Nanobody replacements against a Uma2 family endonuclease

The site on this Uma2 family endonuclease from Selenomonadaceae poses a mixed chemical problem. Its strands carry hydrophobic side chains next to arginines, while the neighbouring helices are rich in acids, so a binder has to cover nonpolar surface and accommodate both charges. All structures and outcomes here are computed predictions, and none has been tested in the laboratory.

Target sequence: MDNPSYKDFNEYSYEIINGKIYAMTQPNIQHIRITKNIFRQFDRYLDDKPCEAFSDSLAVFYDETNRKNYVIPDVMIICNRNIIRFNGAYGSPDLIVEVLSSSTAQNDRTLKKDIYEKIGVKEYWIVDINNRLVEVYLNKDGRFETDRFYLYLTDEEIAENDLLPADDRNKVDYEDCIKVSLYDDLYVKLKDIFNNVY

Starting nanobody: QVQLVESGGGLVQPGGSLRLSCVASGFTFRKYFMNWFRQAPGKEREFVAGVLLGGRRTYYADSVKGRFTVSRDDAKNTVYLQMNSLKPEDTGVYYCKRQGKRREDDLWGQGTQVTVSS

Computed backbone of the complex, before any changes:
């Protein structure tokens, strides 16, 4: 197993995917806020439940054939606690969230999506900060299927598109929350995801 | 009657172009996020492109980015998919989707066949 004492010297983070090293840039404030906002929603809901939420810094050793391969998802939910070890998770999380950055966007939409599909991740979110968009993929019979695309619309955008009078902002025919498939009553509001994010 | 009707599919040579249309009826079209999906034989339905309220924001699958353009005309209750530089991999049935507030409120069209072959 990997030696956890190595973490004391990291000035930057990386992932090892199929034997290749991918450097991770330092997250900006908006990435950090999005990650925190999503984690808070999951963590609060899961407080009295067997599943556990994690944000940042937990390595997921996804490859049973080569345990040197790992990813570090921005947010995740793990329900099988038996995969959690001192230095990371060994197996598949139930839900993964990746918040896009300029250095990871291609991998999140292609390479990582394929990996998460194959190892049995049940639900995968890709958060596009610039477009205030969340892509949700559900794993059905071993294949990710695009469930829905969720777009956060500001009150200004709604008024500009003439969808609502300004005084009737809560009456919109577009989705304002994401239902998390792991539970019947876990909803995450888009407004809360993008709280304090430009 | 609430419905989506796609048209404009057909047979086209590699490198060619097609323009798909999806006409909506029976609901307030301009209030909805509209998507295009496709399904190749033996494969799952996959996302192709989406257009938001008012047409100001569009989204594309990586496989079609730069080749396809999605747009909407709210006055005609129609969403379009302009497909350029078509490849055999683009072959499939193309579906228009209105994304509802809840999954059970989603609305799908019947689909239009696009075939790219020499």
């Amino acid at each position: 197993m990997d030696n956890p004492s190595y973490k004391d010297f990291n000035e930057y983070s990386y992932e090892i995917i199929n034997g290749k090293i991918y450097a991770m840039t330092q997250p900006n404030i908006q990435h950090i806020r999005i990650t925190k906002n999503i984690f808070r929603q999951f963590d609060r809901y899961l407080d009295d439940k067997p599943c556990e939420a994690f944000s940042d810094s937990l390595a997921v050793f996804y490859d049973e054939t080569n345990r040197k391969n790992y990813v570090i998802p921005d947010v995740m939910i793990i329900c099988n606690r038996n995969i959690i070890r001192f230095n990371g998770a060994y197996g598949s999380p139930d839900l993964i969230v990746e918040v896009l950055s300029s250095s990871t966007a291609q991998n999140d939409r292609t390479l990582k999506k394929d990996i998460y599909e194959k190892i049995g991740v049940k639900e995968y979110w890709i958060v596009d900060i610039n477009n205030r968009l969340v892509e949700v993929y559900l794993n059905k019979d071993g294949r990710f299927e695009t469930d829905r695309f969720y777009l956060y619309l500001t009150d200004e955008e709604i008024a500009e598109n003439d969808l609502l009078p300004a005084d009737d902002r809560n009456k919109v025919d577009y989705e304002d929350c994401i239902k998390v498939s792991l539970y019947d009553d876990l909803y995450v509001k888009l407004k809360d995801i993008f709280n304090n994010v430009y | 009657q609430v419905q989506l009707v796609e048209s404009g599919g057909g047979l086209v040579q590699p490198g060619g172009s097609l323009r798909l249309s999806c006409v909506a009826s029976g609901f307030t079209f301009r209030k909805y996020f509209m998507n295009w999906f496709r399904q190749a034989p033996g494969k799952e339905r996959e996302f192709v492109a989406g257009v938001l309220l008012g047409g100001r924001r569009t989204y594309y699958a990586d496989s079609v980015k730069g080749r396809f353009t999605v747009s909407r005309d709210d006055a005609k209750n129609t969403v379009y998919l302009q497909m350029n530089s078509l490849k055999p991999e683009d072959t499939g049935v193309y579906y228009c989707k209105r994304q509802g507030k809840r999954r059970e409120d989603d609305l799908w069209g019947q689909g239009t066949q696009v075939t790219v072959s020499s």

Numbering is sequential along each chain and follows no antibody scheme. Each mutant is made from the incumbent, the best design so far, and compared with it.

L52F in CDR2 with Q99A in CDR3 is predicted to diminish binding. Binder L52 rests on target L151, while binder Q99 lies against target R148 and hydrogen bonds to E175 and the F149 backbone. Alanine cannot supply those side-chain bonds, but the mutant has no reliable pose and either replacement could be responsible.

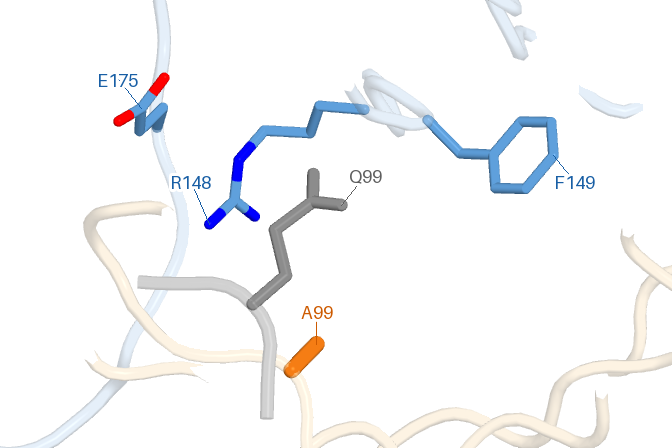
Q99A near target R148, F149 and E175, with the old side chain gray, the new one orange and target residues blue. Each close-up shows one of several predicted models, with close polar atoms joined by dashes; a bond that most other predictions lack is treated as absent in the text.

Q99F leaves predicted binding about the same. The ring gives up the glutamine's hydrogen bonds and settles against target R148, F149 and Y174 as the binder shifts. New packing may offset the lost polar contacts. The starting design remains the incumbent.

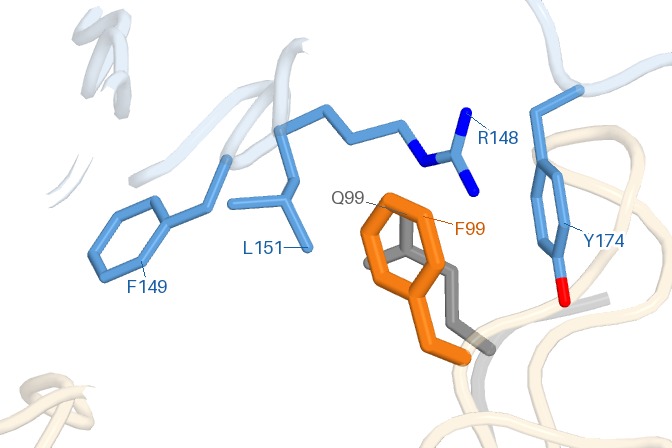
Q99F among target R148, F149, L151 and Y174, with the old binder laid onto the new pose.

R57S in CDR2 with R103H in CDR3 is predicted to diminish binding sharply. The two arginines form salt bridges with target E157 and D147, respectively, and R57 also bonds to the target N131 backbone. Losing both charge pairs is a plausible cause, though the mutant cannot be placed with confidence.

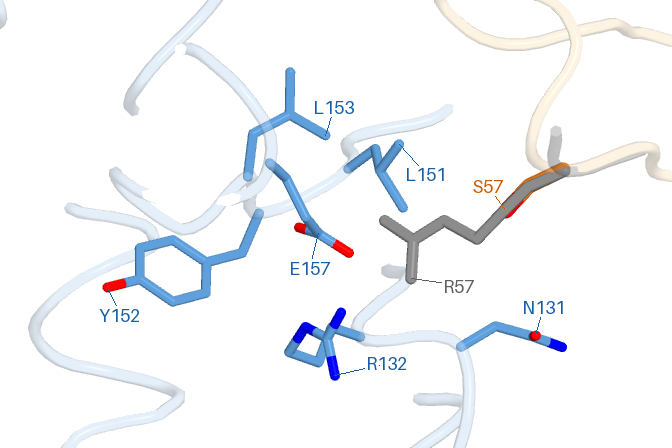
R57S near target N131, R132, L151 and E157, with the mutant laid onto the earlier pose.

R102D in CDR3 is predicted to boost binding and becomes the incumbent. Both the old and new residues only graze target R148. No new salt bridge explains the gain, but putting a negative charge in place of a positive one probably eases repulsion near that arginine.

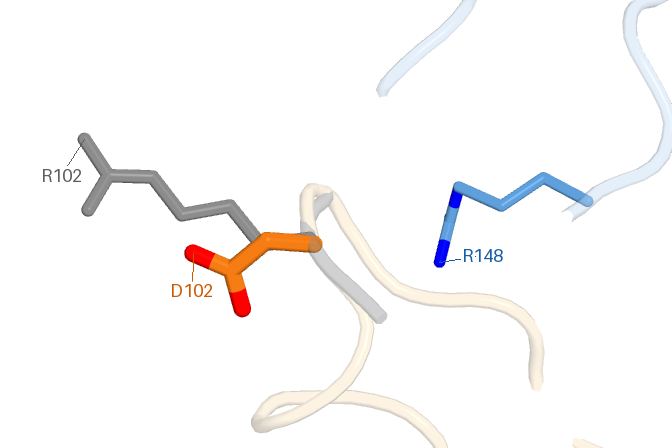
R102D beside target R148, with the old binder laid onto the new pose.

For R30M with K31T, both in CDR1, the prediction is diminished binding. Binder R30 leans on target L164, and binder K31 pairs with target D168. Removing two positive charges beside an acidic stretch may be the cost, but the new contacts are uncertain.

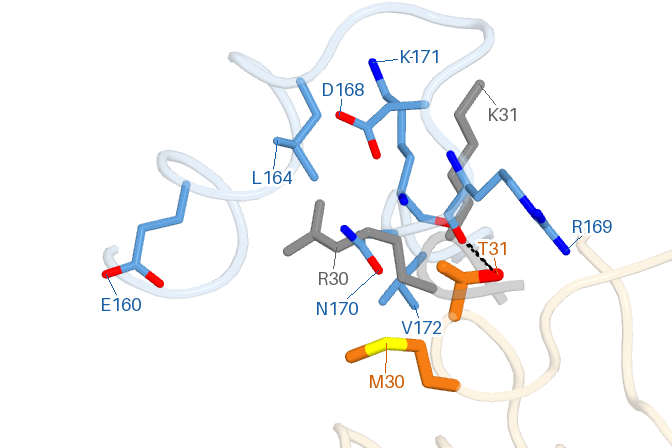
R30M and K31T near target L164, D168, R169 and N170.

R30F with T58H in CDR2 is also predicted to diminish binding. Position 30 moves from target L164 to R169, and neither residue at 58 holds a steady contact. The binder shifts, losing the bond from its R57 to the target N131 backbone and the salt bridge from its D62 to target R109.

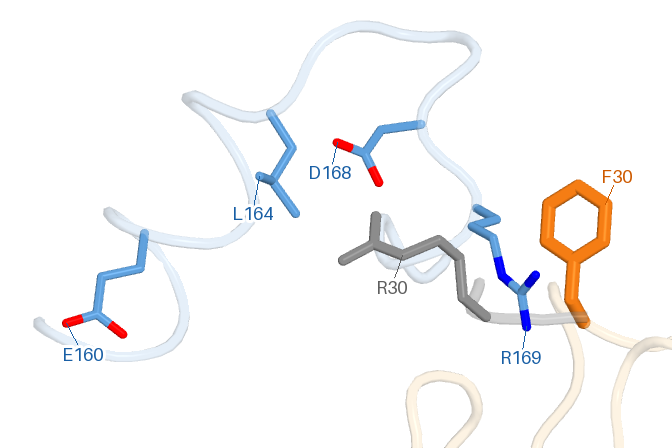
R30F near target E160, L164, D168 and R169.

R57N with K101Q in CDR3 brings a large drop in predicted binding, with no dependable pose. In the incumbent, R57 bonds to the backbones of target N131 and Y152 and pairs with E157, while binder K101 touches target D173. Asparagine lacks arginine's reach and charge. Both mutants lacking R57 fare very poorly, which implicates it without isolating it.

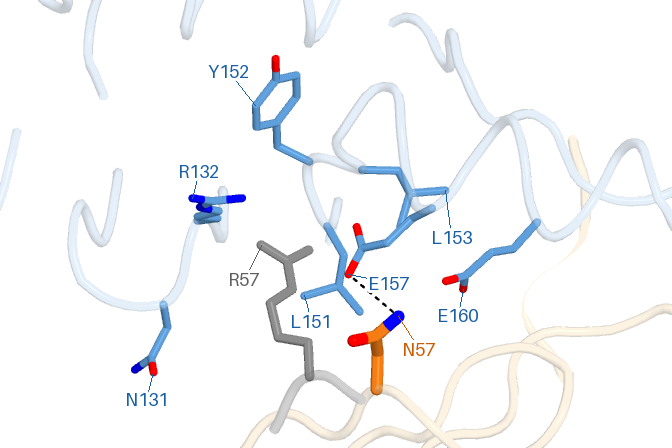
R57N near target N131, R132, Y152 and E157.

Y32F in CDR1 with R103N is predicted to diminish binding. Binder Y32 only brushes target N170 and V172, whereas binder R103 forms a salt bridge with target D147. The mutant drops a hydroxyl and a charge, and its placement is too uncertain to show which matters.

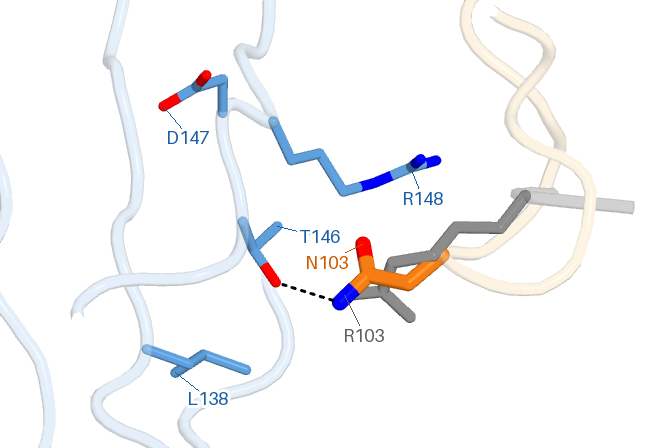
R103N near target L138, T146, D147 and R148.

K101H alone diminishes predicted binding. Histidine sits against target D173 as lysine does, so the contacts do not explain the result. Losing most of the positive charge near an acid may contribute.

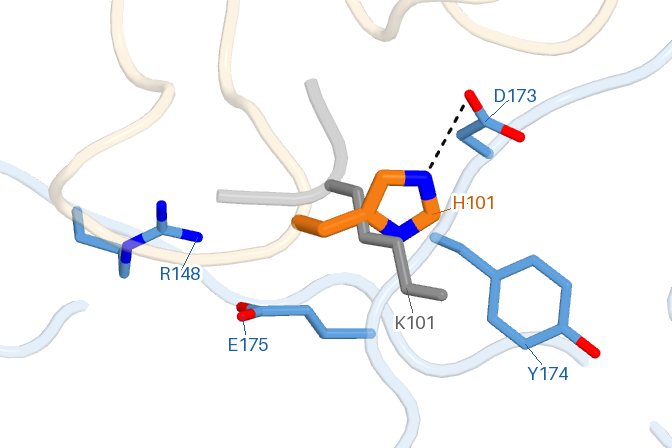
K101H near target R148, D173, Y174 and E175.

R56K with Y59V, both in CDR2, makes little difference to predicted binding and is not kept. Lysine scarcely reaches target E160, the arginine's salt-bridge partner. Valine keeps the tyrosine's contact with target N131 but loses L133 and L151. These lost contacts appear dispensable here.

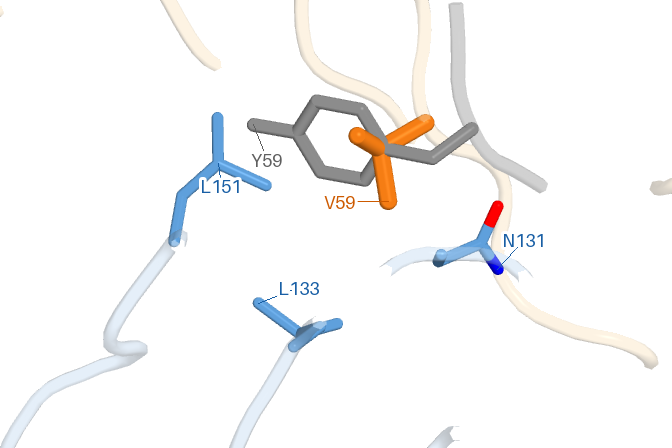
Y59V beside target N131, L133 and L151.

Q99A on its own is predicted to diminish binding. Glutamine lies along target R148 and bonds to the F149 backbone, while alanine yields no trustworthy pose. Since phenylalanine is tolerated in the starting design, filling this space may matter more than the hydrogen bond itself.

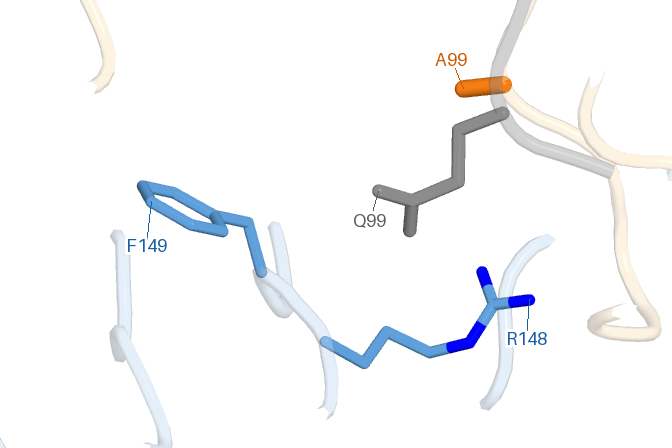
Q99A beside target R148 and F149.

With D102E, predicted binding is essentially unchanged. A marginal contact with target R148 becomes a hydrogen bond from the binder's backbone, and binder Y32 gains a bond to target D173, but binder L52 leaves target L151. Either acid seems to suit the position, and D102 stays.

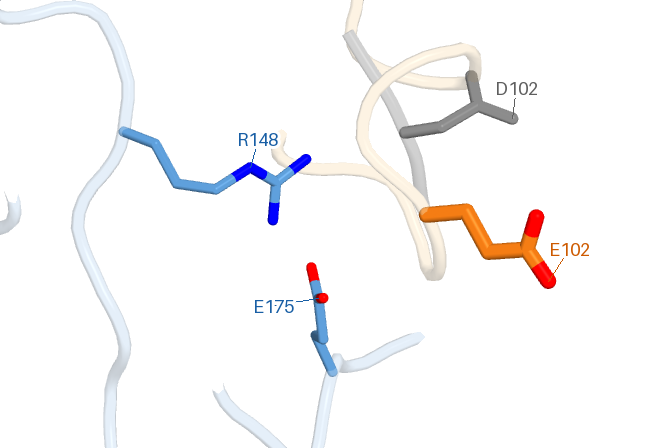
D102E near target R148 and E175.

R30L with G100D in CDR3 is predicted to diminish binding. Position 30 again trades target L164 for R169, while position 100 keeps its backbone bond to target R148. Despite some new packing, CDR2 loses its salt bridge from R56 to target E160, its bond from R57 to target N131 and the contact of Y59 with target L151.

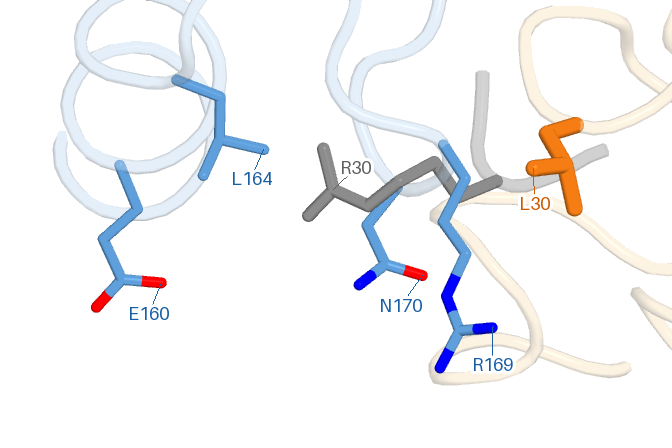
R30L near target E160, L164, R169 and N170.

L53F in CDR2 with K101H is predicted to boost binding, and both pass into the incumbent. Leucine touches only target N161, whereas the larger ring also reaches L153 and V172. Binder H101 stays against target D173 and adds a backbone bond to R148. Because K101H alone is unfavorable, the gain seems to depend on F53, by itself or in concert with the histidine.

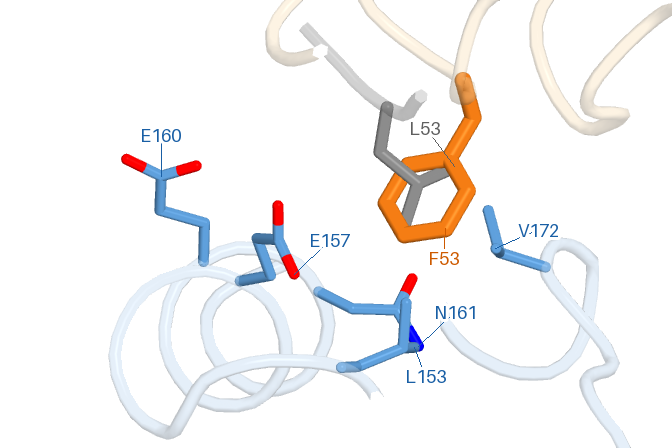
L53F among target L153, E157, E160, N161 and V172.

L52Y with F53M diminishes predicted binding. Tyrosine lies on target L151 and L153, where leucine meets L153 and E157. Methionine keeps only a faint touch on target V172. The pose shifts and hydrogen bonds to target N131, R148 and Y152 disappear, perhaps because the reshaped CDR2 seats differently.

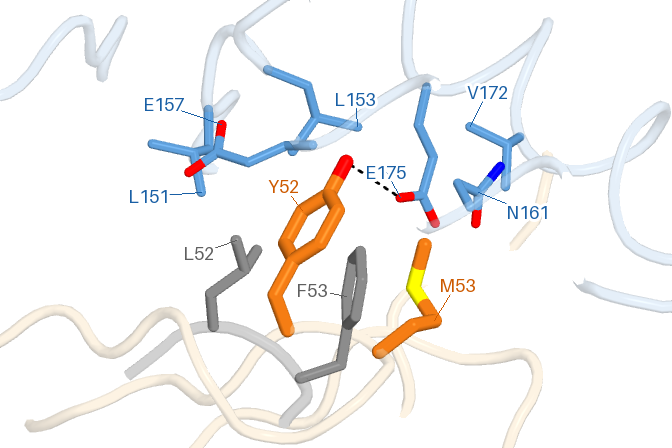
L52Y and F53M near target L151, L153, N161 and V172.

F53N with R103Q is predicted to boost binding, making this mutant the incumbent. Asparagine exchanges the ring's packing for hydrogen bonds to target N161 and the D168 backbone. Glutamine exchanges the salt bridge with target D147 for hydrogen bonds to its side chain and backbone. Binder R30 and K31 also gain contact with target D167. Well-placed amides seem to suit these polar spots, though neither replacement can be credited alone.

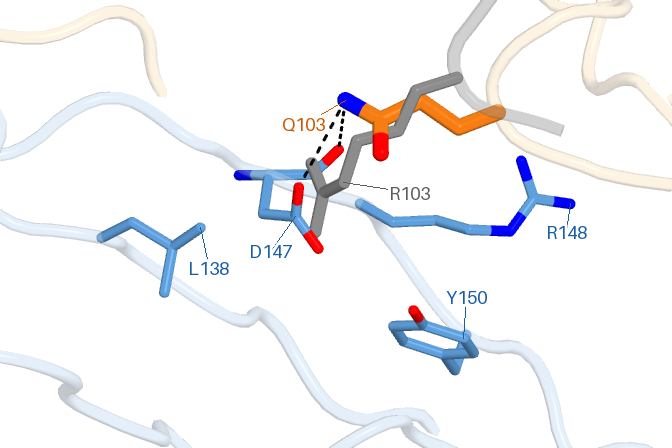
R103Q near target L138, D147, R148 and Y150.

The best design overall carries L53N, K101H, R102D and R103Q. It is predicted to bind far better than the start, with moderate confidence in the modelled interface.

Final nanobody: QVQLVESGGGLVQPGGSLRLSCVASGFTFRKYFMNWFRQAPGKEREFVAGVLNGGRRTYYADSVKGRFTVSRDDAKNTVYLQMNSLKPEDTGVYYCKRQGHDQEDDLWGQGTQVTVSS

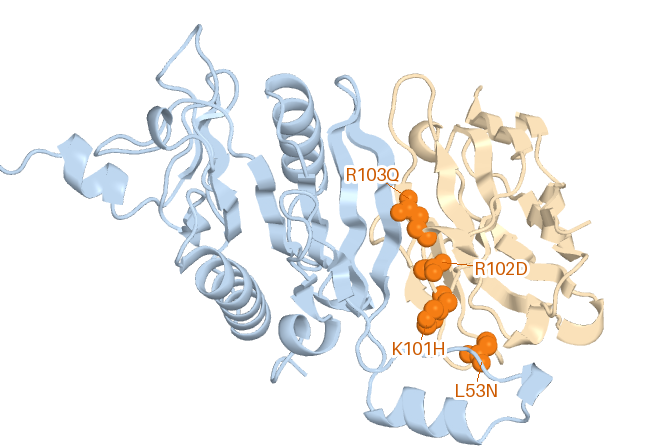
The final complex, with the target pale blue, the binder pale orange and side chains that differ from the start as orange spheres.

The predictions favor a binder that covers target L133, F149, L151 and L153 with nonpolar side chains, here F33, F37, F47 and L52, and surrounds that patch with matched polar groups. Arginine at binder position 57 appears especially valuable, reaching both target E157 and the nearby backbone. Basic residues at binder positions 30 and 31 suit the acids at target D167 and D168.

Around target R148, the predictions favor backbone hydrogen bonds from CDR3, a salt bridge from binder D106 and an acid at 102. Binder position 99 accepts glutamine or phenylalanine. Position 53 does well with an aromatic ring alongside H101, and the design does better still with asparagine there and glutamine at 103. The changes to avoid are alanine at 99, a return to arginine at 102 and histidine at 101 without an accompanying change at 53. On the less certain evidence of paired replacements, the predictions also disfavor aromatics at 52, histidine or asparagine at 103, and the loss of R30 or R57.